# Side-chain changes in a minibinder designed against a Variovorax lipoprotein

The target was a lipoprotein from Variovorax, with this sequence: MSFRLKICACAIALVSASGCVYYPTAINAETFETIVEGRYDPSKQALLADCMFDGWDTVMNYAAFSQARLVKRASGYRLDAISLTNKLLTADLRDDGVITIARMKARSMSTTLGPEIAAAMTCLNRYDVTYKQVGTP

Its site combined a helix bearing acidic residues, an exposed strand edge and loops rich in hydrophobic side chains. The starting design, a minibinder of 71 residues in three helices, had this sequence: GIRFSPEQARAMMAEIQTYLDAYEAGLIPPNPENAHSYRFYRELYQILRDGGTTADVLALKAKHRDARRYQ

Predicted structure:
């Protein structure tokens, strides 16, 4: 059963009976795992953020209808990939040139995020980000 | 663009309908981000119901692009 189908079935039953938490999911070491760590040229921050936003917003994935969400913060950008009420991926682009990408920890999620991860990698390569893949993507 | 198969469209519409019903029942906080997500998924539902294509979905995402960028 796909991640979205499992989440939807669980959320339907639980929301109808219990008021299931839909969004946002807390991002911490218990709920997300870092999959990319890197450094980018801070002068290209806005270009990299726009590239990744457009990549995550245009991905067509039936198991996850990813919409991108981009927030400018005091110390950088936060970028999320979201499907319905679930945050699937998050990226932090710090003003000091540090980028991290994290994915939600869910057993059913590892097979459905390939297109989103590939879209992010395209942007990292386009802007010559120095990065390593960590954990399981 | 490519048309969704009937099975894909029905499955997607079922998931979206559940989300829309939950929002309309007050089970999802109506903050600006969730209100925007609700409008997006209402329009996506209509595209799927009307036999739309992946190009129609991309055009919908483009229409809502700036609304998902927060300062």

All structures and effects on binding were computed rather than measured, each outcome reflecting how a predicted interface was judged. Every design was made from, and compared with, the best one so far, called the incumbent. Mutations always refer to the binder.

(1) F40H/K61A replaced F40 in helix 2, which lay against target Q67, and K61 in helix 3, which hydrogen-bonded to the backbone of target D57, V59 and S66. The predicted effect on binding was strongly negative, and the starting design was retained. The variant could not be placed reliably on the target. Alanine cannot supply lysine's side-chain hydrogen bonds, a plausible cause, although F40H may have contributed.

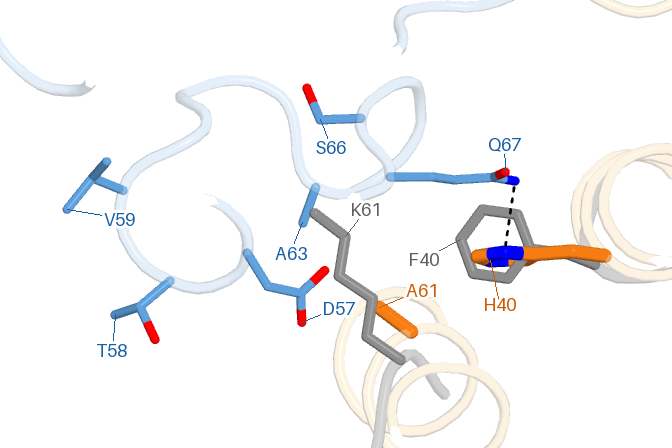
K61A and F40H near target D57, T58, V59, S66 and Q67, with old side chains gray, new ones orange and target residues blue. These views use one predicted model apiece and draw its polar contacts as dashes; the description keeps to bonds found in a majority of the models.

(2) E15K reversed the charge of a helix 1 residue that grazed target F65 and L84. Against the incumbent, the variant ranked higher for predicted binding and took its place. K15 only brushed target L84, while binder R68 gained a hydrogen bond to target Q67. The local contacts did not explain the improvement.

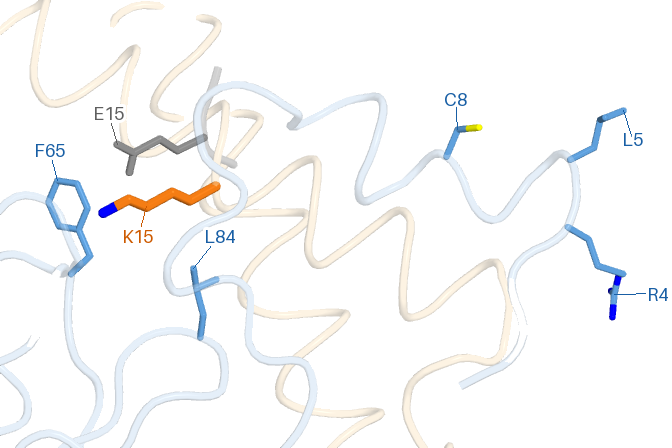
E15K beside target R4, L5, C8, F65 and L84.

(3) Y19V/K61H altered Y19, which rested on target L84 and T85, and K61, bonded to the backbone of target D57 and S66. The binder was predicted to hold the target far less firmly, and the pair was discarded. In a shifted pose, V19 met target Y22 and T85, while H61 kept the bond to S66 but merely leaned on D57. Helix 3 also lost packing against target T58 and M60, suggesting that one or both shorter side chains had unseated it.

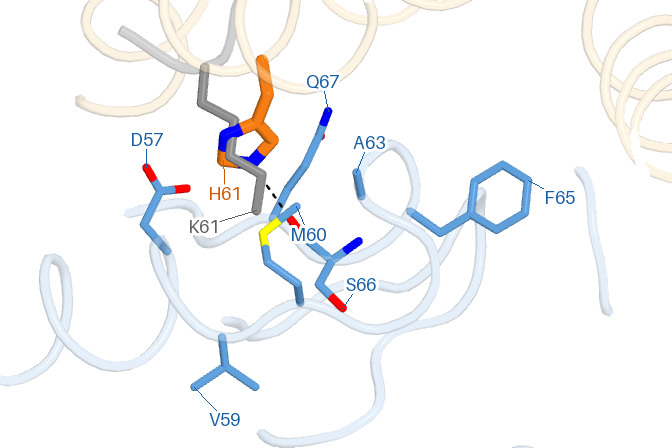
K61H among target D57, V59, M60, F65 and S66.

(4) I2Q/T18A changed a loop residue and a helix 1 residue, neither in steady contact with the target. Predicted affinity was about level, and the incumbent stayed. Neither replacement made a lasting contact, consistent with peripheral positions. Binder R68 lost its hydrogen bond to target Q67 at no evident cost.

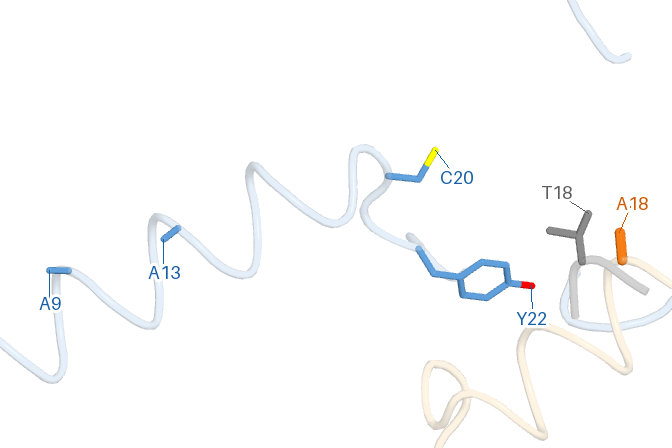
T18A with target A9, A13, C20 and Y22.

(5) R69Y replaced an arginine in the binder's C-terminal loop that formed a salt bridge with target D50 and lay against F53. Modelled binding was reduced, and the mutation was dropped. Y69 hydrogen-bonded to target D50 and contacted F53 and L70, while binder R65 gained a salt bridge to D50. Even with this help, a neutral hydroxyl apparently could not substitute for a positive charge at position 69.

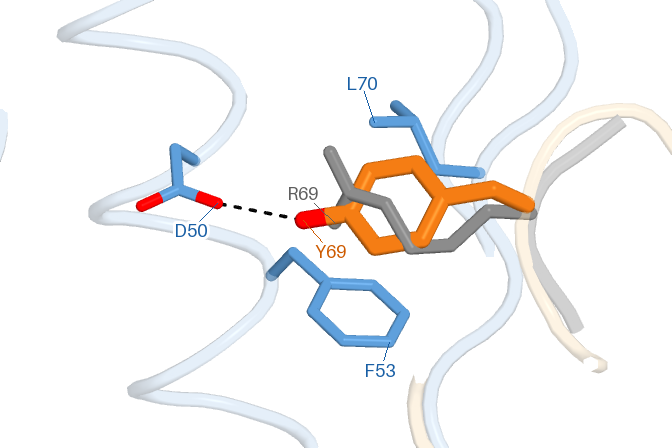
R69Y beside target D50, F53 and L70.

(6) D21N/R65W changed D21, which had no steady target contact, and R65, which lay on target F53 and paired with D54. Binding was expected to be much weaker, and neither mutation was kept. No dependable pose emerged. Exchanging a salt bridge for a bulky indole beside the acidic helix seemed the likelier cause, although R65W was not tested alone.

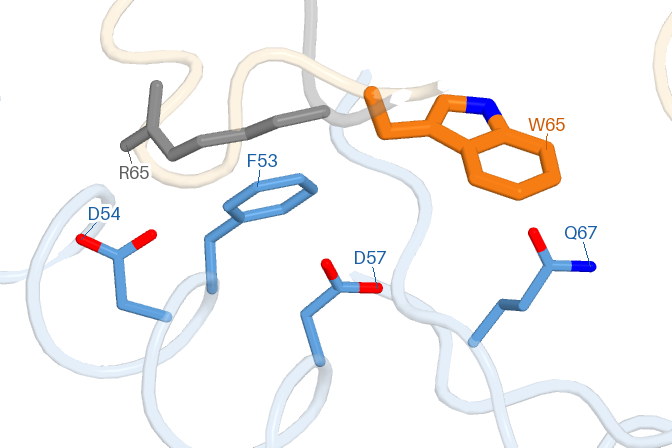
R65W near target F53, D54, D57 and Q67, with the variant laid onto the earlier design's pose.

(7) Q8Y/F40S altered Q8, which lacked a stable target partner, and F40, the ring against target Q67. The computed effect on binding was negative, so the incumbent stood. The pose moved, with Y8 contacting target Y62 and bonding to its backbone, and S40 hydrogen-bonding to Q67. These bonds may not have repaid the lost aromatic surface, though either mutation could have displaced the binder.

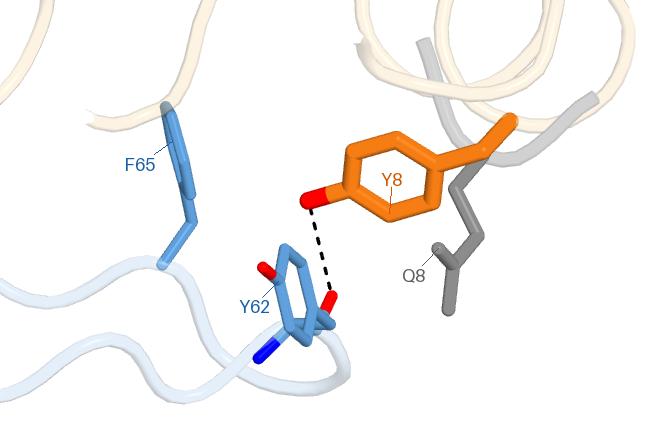
Q8Y near target Y62 and F65, with the old binder laid onto the new pose.

(8) L58K/K61L exchanged two helix 3 residues: L58, which covered target T58 and M60, and K61, which bonded to the backbone of target D57 and S66. The variant ranked far below the incumbent for predicted binding and was set aside. The binder shifted, leaving K58 scarcely touching target T58 and L61 resting on D57 without hydrogen bonds. The exchange probably put charge where the target offered nonpolar surface, and hydrocarbon where its carbonyls needed a donor.

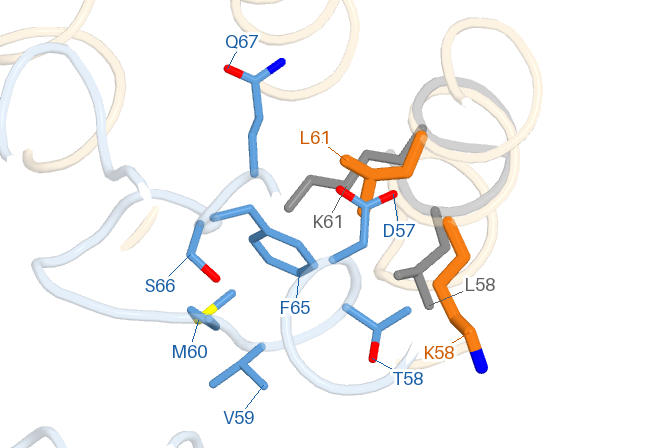
K61L and L58K among target D57, T58, V59, M60 and S66.

(9) R69F/Y70Q replaced binder R69, the partner of target D50 and F53, and binder Y70, which lay over target R69 and V71 and paired its backbone with L70 and K72. The modelled hold on the target was less firm, and the pair was not adopted. F69 contacted target F53 and L70 without a salt bridge, while Q70 kept only the backbone bond to L70. The lost charge fitted design 5, but a cost from Y70Q could not be excluded.

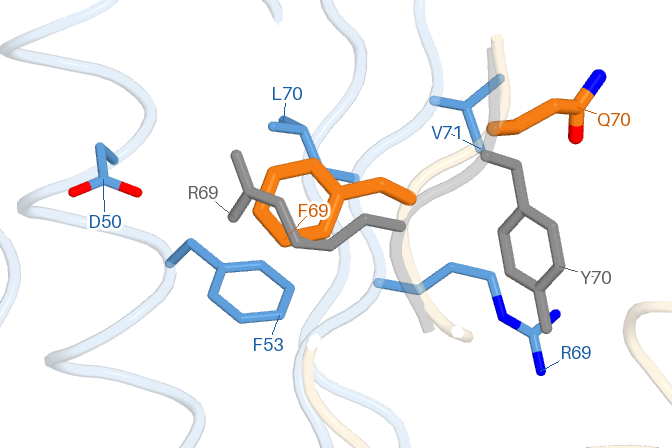
Y70Q and R69F with target D50, F53, R69, L70 and V71.

(10) H36Q/Q71D changed two marginal residues, H36 brushing target Q67 and the terminal Q71 brushing target K72. The result was a predicted gain in affinity, and this design became the incumbent. Q36 still only grazed Q67, and D71 lightly touched target L70, K72 and Y77. Elsewhere, binder F4 and V57 gained packing against target Y62 and F65, respectively. Attraction between the aspartate and target K72 may have helped, but the mutations were not separated.

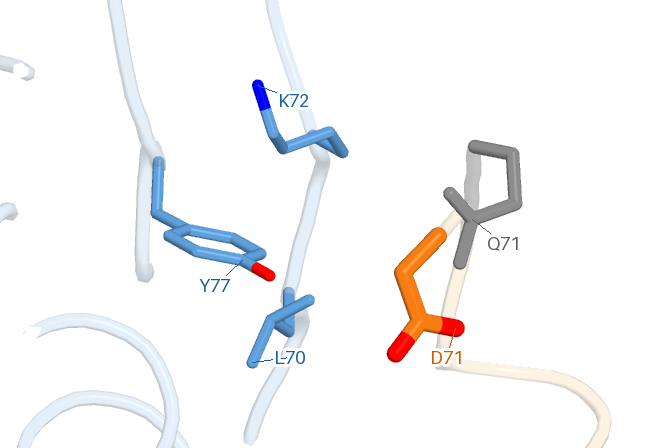
Q71D beside target L70, K72 and Y77.

(11) I28T/R69S altered loop residue I28, which rested on target Y22, and the arginine engaging target D50 and F53. With both applied, predicted binding was greatly reduced, and neither was carried forward. T28 made no steady contact, S69 barely reached target L70, and binder E33 lost its salt bridge to target R69. Serine offered neither arginine's charge nor its reach, which probably accounted for part of the decline.

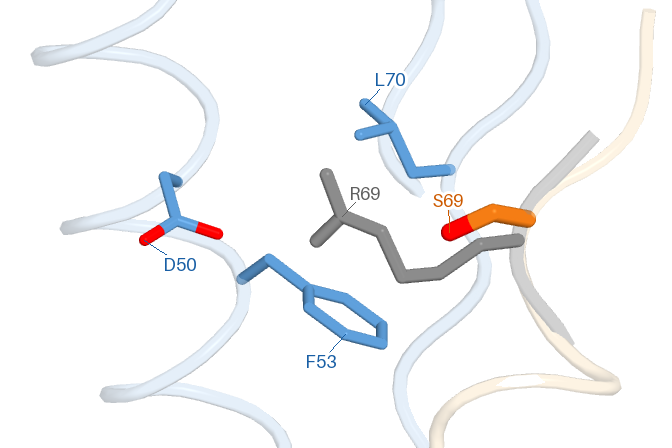
R69S near target D50, F53 and L70.

(12) F4Y/Y70F added a hydroxyl to F4, which contacted target Y62 and F65, and removed one from Y70, which covered target R69 and V71. The prediction pointed to weaker binding, and the incumbent remained. F70 preserved the packing and backbone bonds, whereas Y4 only skimmed target M60 and Y62. Binder E33 also lost its salt bridge, and binder V57 its contact with target F65. These changes cast suspicion on F4Y without isolating it.

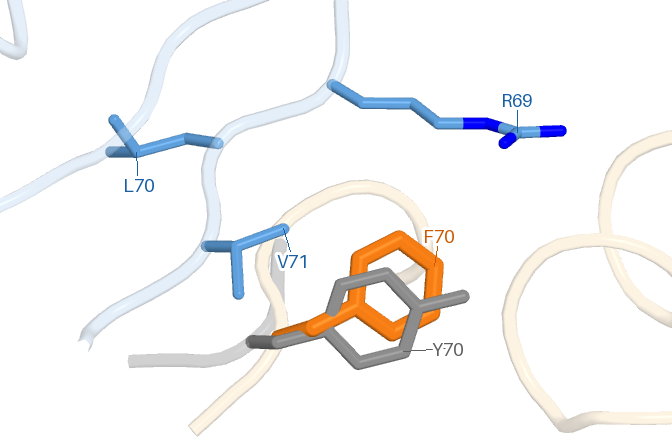
Y70F against target R69, L70 and V71.

(13) F40Y/L44F enlarged two helix 2 residues, F40 against target Q67 and L44 against target F65. The predicted effect on binding was positive, and both mutations entered the incumbent. Y40 and F44 kept the same partners, while target F65 gained contact with binder K15 and lost it with binder F4 and V57. Larger aromatic surfaces may have fitted this patch better, although neither mutation could be credited alone.

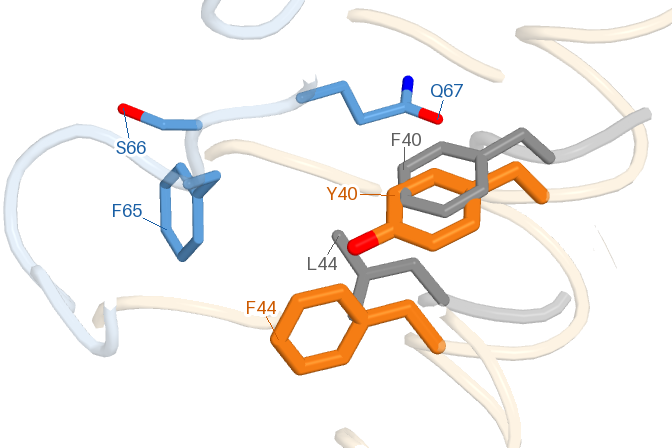
F40Y and L44F beside target F65, S66 and Q67.

(14) A22P/E33N changed A22 in helix 1, then without a steady target contact, and E33, which lay against target R69 in a salt bridge. The variant ranked below the incumbent for predicted binding and was rejected. P22 grazed target V21, N33 hardly reached target R69, and binder Y19 lost contact with target L84. Both the missing charge and distortion of the helix by proline were plausible causes.

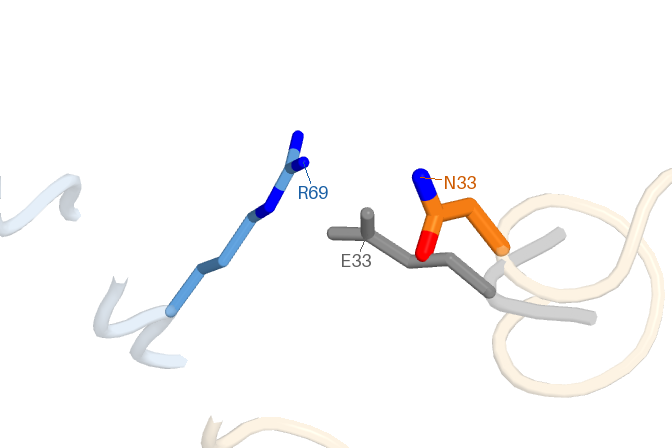
E33N beside target R69.

(15) Y40E placed an acid where the tyrosine ring lay on target Q67. The binder was predicted to grip the target much less firmly, so Y40 was kept. E40 hydrogen-bonded to Q67, and binder K15 lost its packing on target F65. As with serine in design 7, a polar bond appeared to be a poor exchange for a broad ring, and partly burying a carboxylate may have added a penalty.

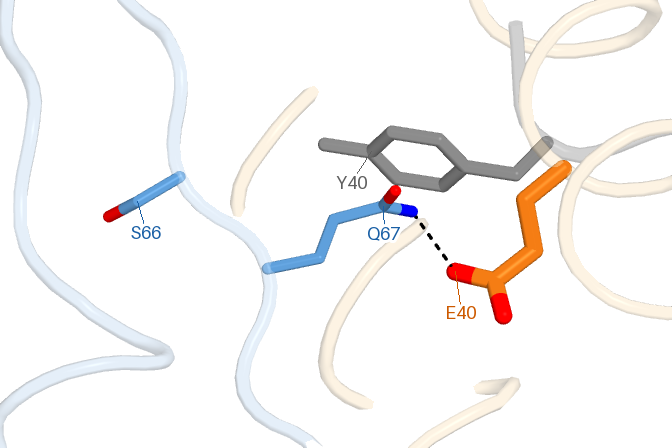
Y40E near target S66 and Q67.

(16) Y40E/R69Y replaced both the ring on target Q67 and the arginine serving target D50 and F53. A large loss of predicted affinity followed, leaving the incumbent unchanged. E40 again bonded to Q67, while Y69 contacted only target L70. Binder R68 gained a salt bridge to target D57, as it had in design 15, but this apparently could not offset the losses.

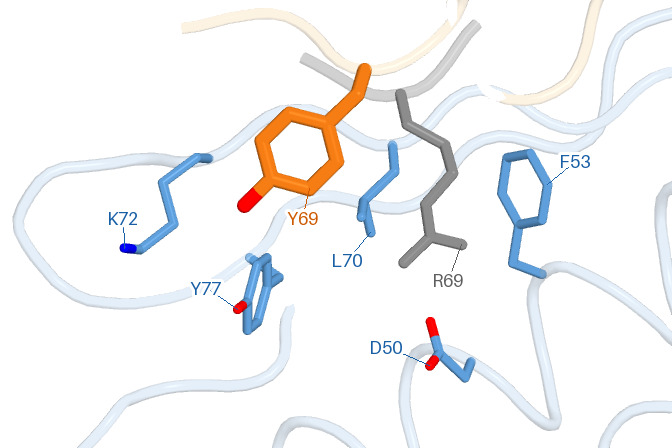
R69Y with target D50, F53, L70, K72 and Y77.

(17) R69Y was next applied alone to the current incumbent, whose arginine still engaged target D50 and F53. Computed binding was sharply reduced, and the arginine was retained. Y69 hydrogen-bonded to D50 and lay against target F53 and L70, as in design 5. A loss in both backgrounds strengthened the inference that the charge mattered more than added packing.

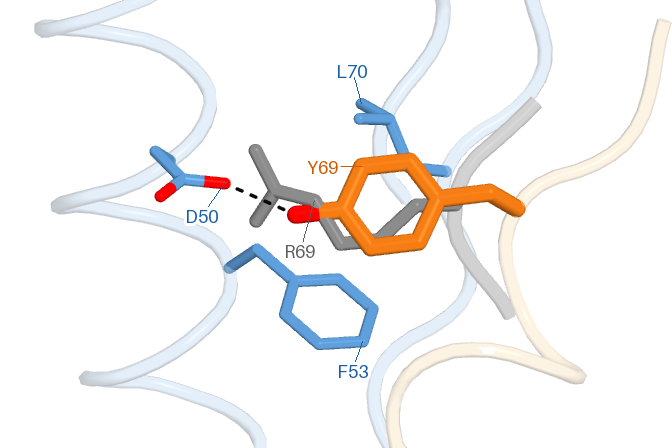
R69Y near target D50, F53 and L70, with the old binder laid onto the new pose.

(18) L27E/E33D altered loop residue L27, in slight contact with target V21, and shortened the acid paired with target R69. Binding was expected to be neither appreciably stronger nor weaker, and the incumbent stayed. E27 lay against target C8, while D33 kept the salt bridge without glutamate's packing. Set beside design 14, this suggested that charge mattered more than length at position 33.

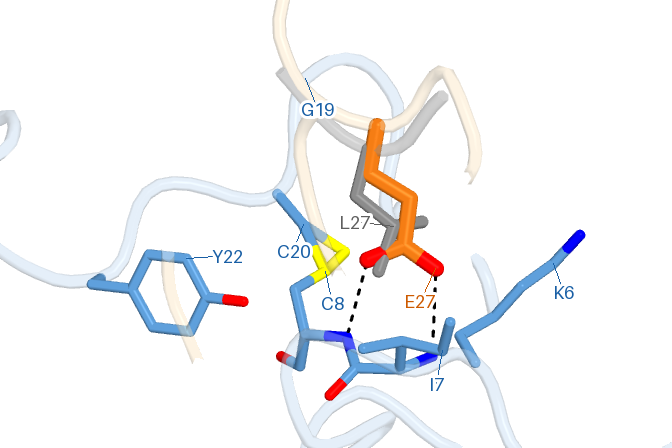
L27E among target K6, I7, C8, G19, C20 and Y22.

(19) E33D/Y70T shortened the same partner of target R69 and removed the ring covering target R69 and V71. The predicted effect on binding was roughly neutral, and the pair was not adopted. D33 preserved the salt bridge, and T70 kept the backbone bonds to target L70 and K72. The ring thus appeared dispensable here, although a new hydrogen bond from binder Q36 to target Q67 and packing of binder R69 on target L70 may have compensated.

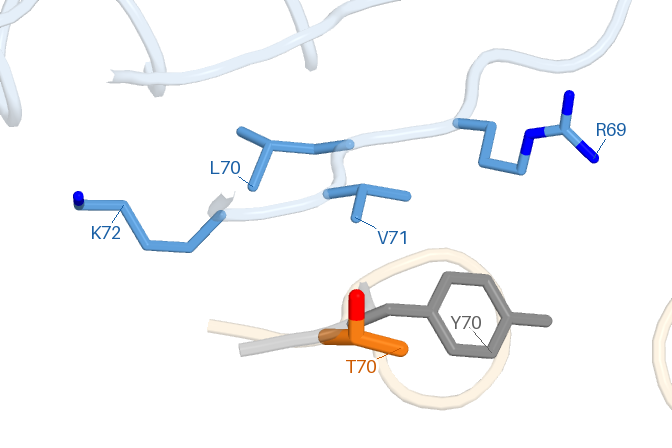
Y70T beside target R69, L70, V71 and K72.

The best design overall was design 13, which carried E15K/H36Q/F40Y/L44F/Q71D. It ranked far above the starting design for predicted binding, and its interface was modelled with confidence. Its sequence was: GIRFSPEQARAMMAKIQTYLDAYEAGLIPPNPENAQSYRYYREFYQILRDGGTTADVLALKAKHRDARRYD

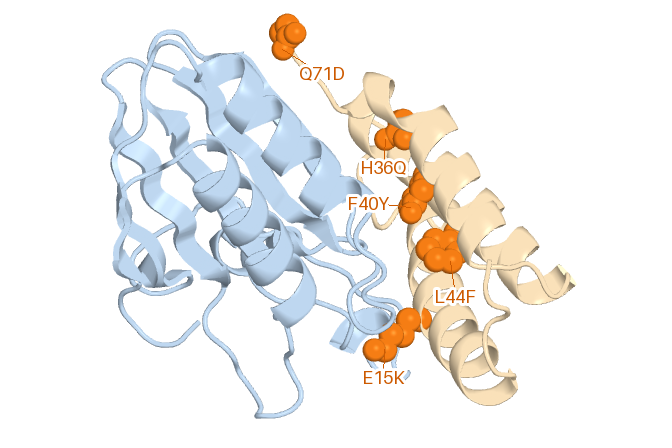
The final complex, with the target pale blue, the binder pale orange and side chains that differ from the start shown as orange spheres.

Taken together, the predictions favored a binder that presented long, positively charged side chains to the target's acidic helix. The clearest case was binder R69, which paired with target D50 and lay on F53. Binder R65, paired with target D54, and binder K61, donating hydrogen bonds to the backbone of target D57 and S66, also appeared important, although they were changed only alongside other residues. At the target's strand, the predictions favored a large aromatic ring at binder position 40 against Q67, an acid of either length at position 33 opposite target R69, and backbone pairing of position 70 with target L70 and K72.

Around the target's loops, the best design placed F44, M12 and K15 against target F65, Y19 and Y41 against L84, F4 against Y62, and T54 and V57 against M60. Of its mutations, only E15K was isolated as a predicted gain, while H36Q/Q71D and F40Y/L44F were favored as pairs. The changes to avoid were removal of the positive charges at binder positions 61, 65 and 69 and a small or acidic residue at position 40, even where the replacement formed a hydrogen bond of its own.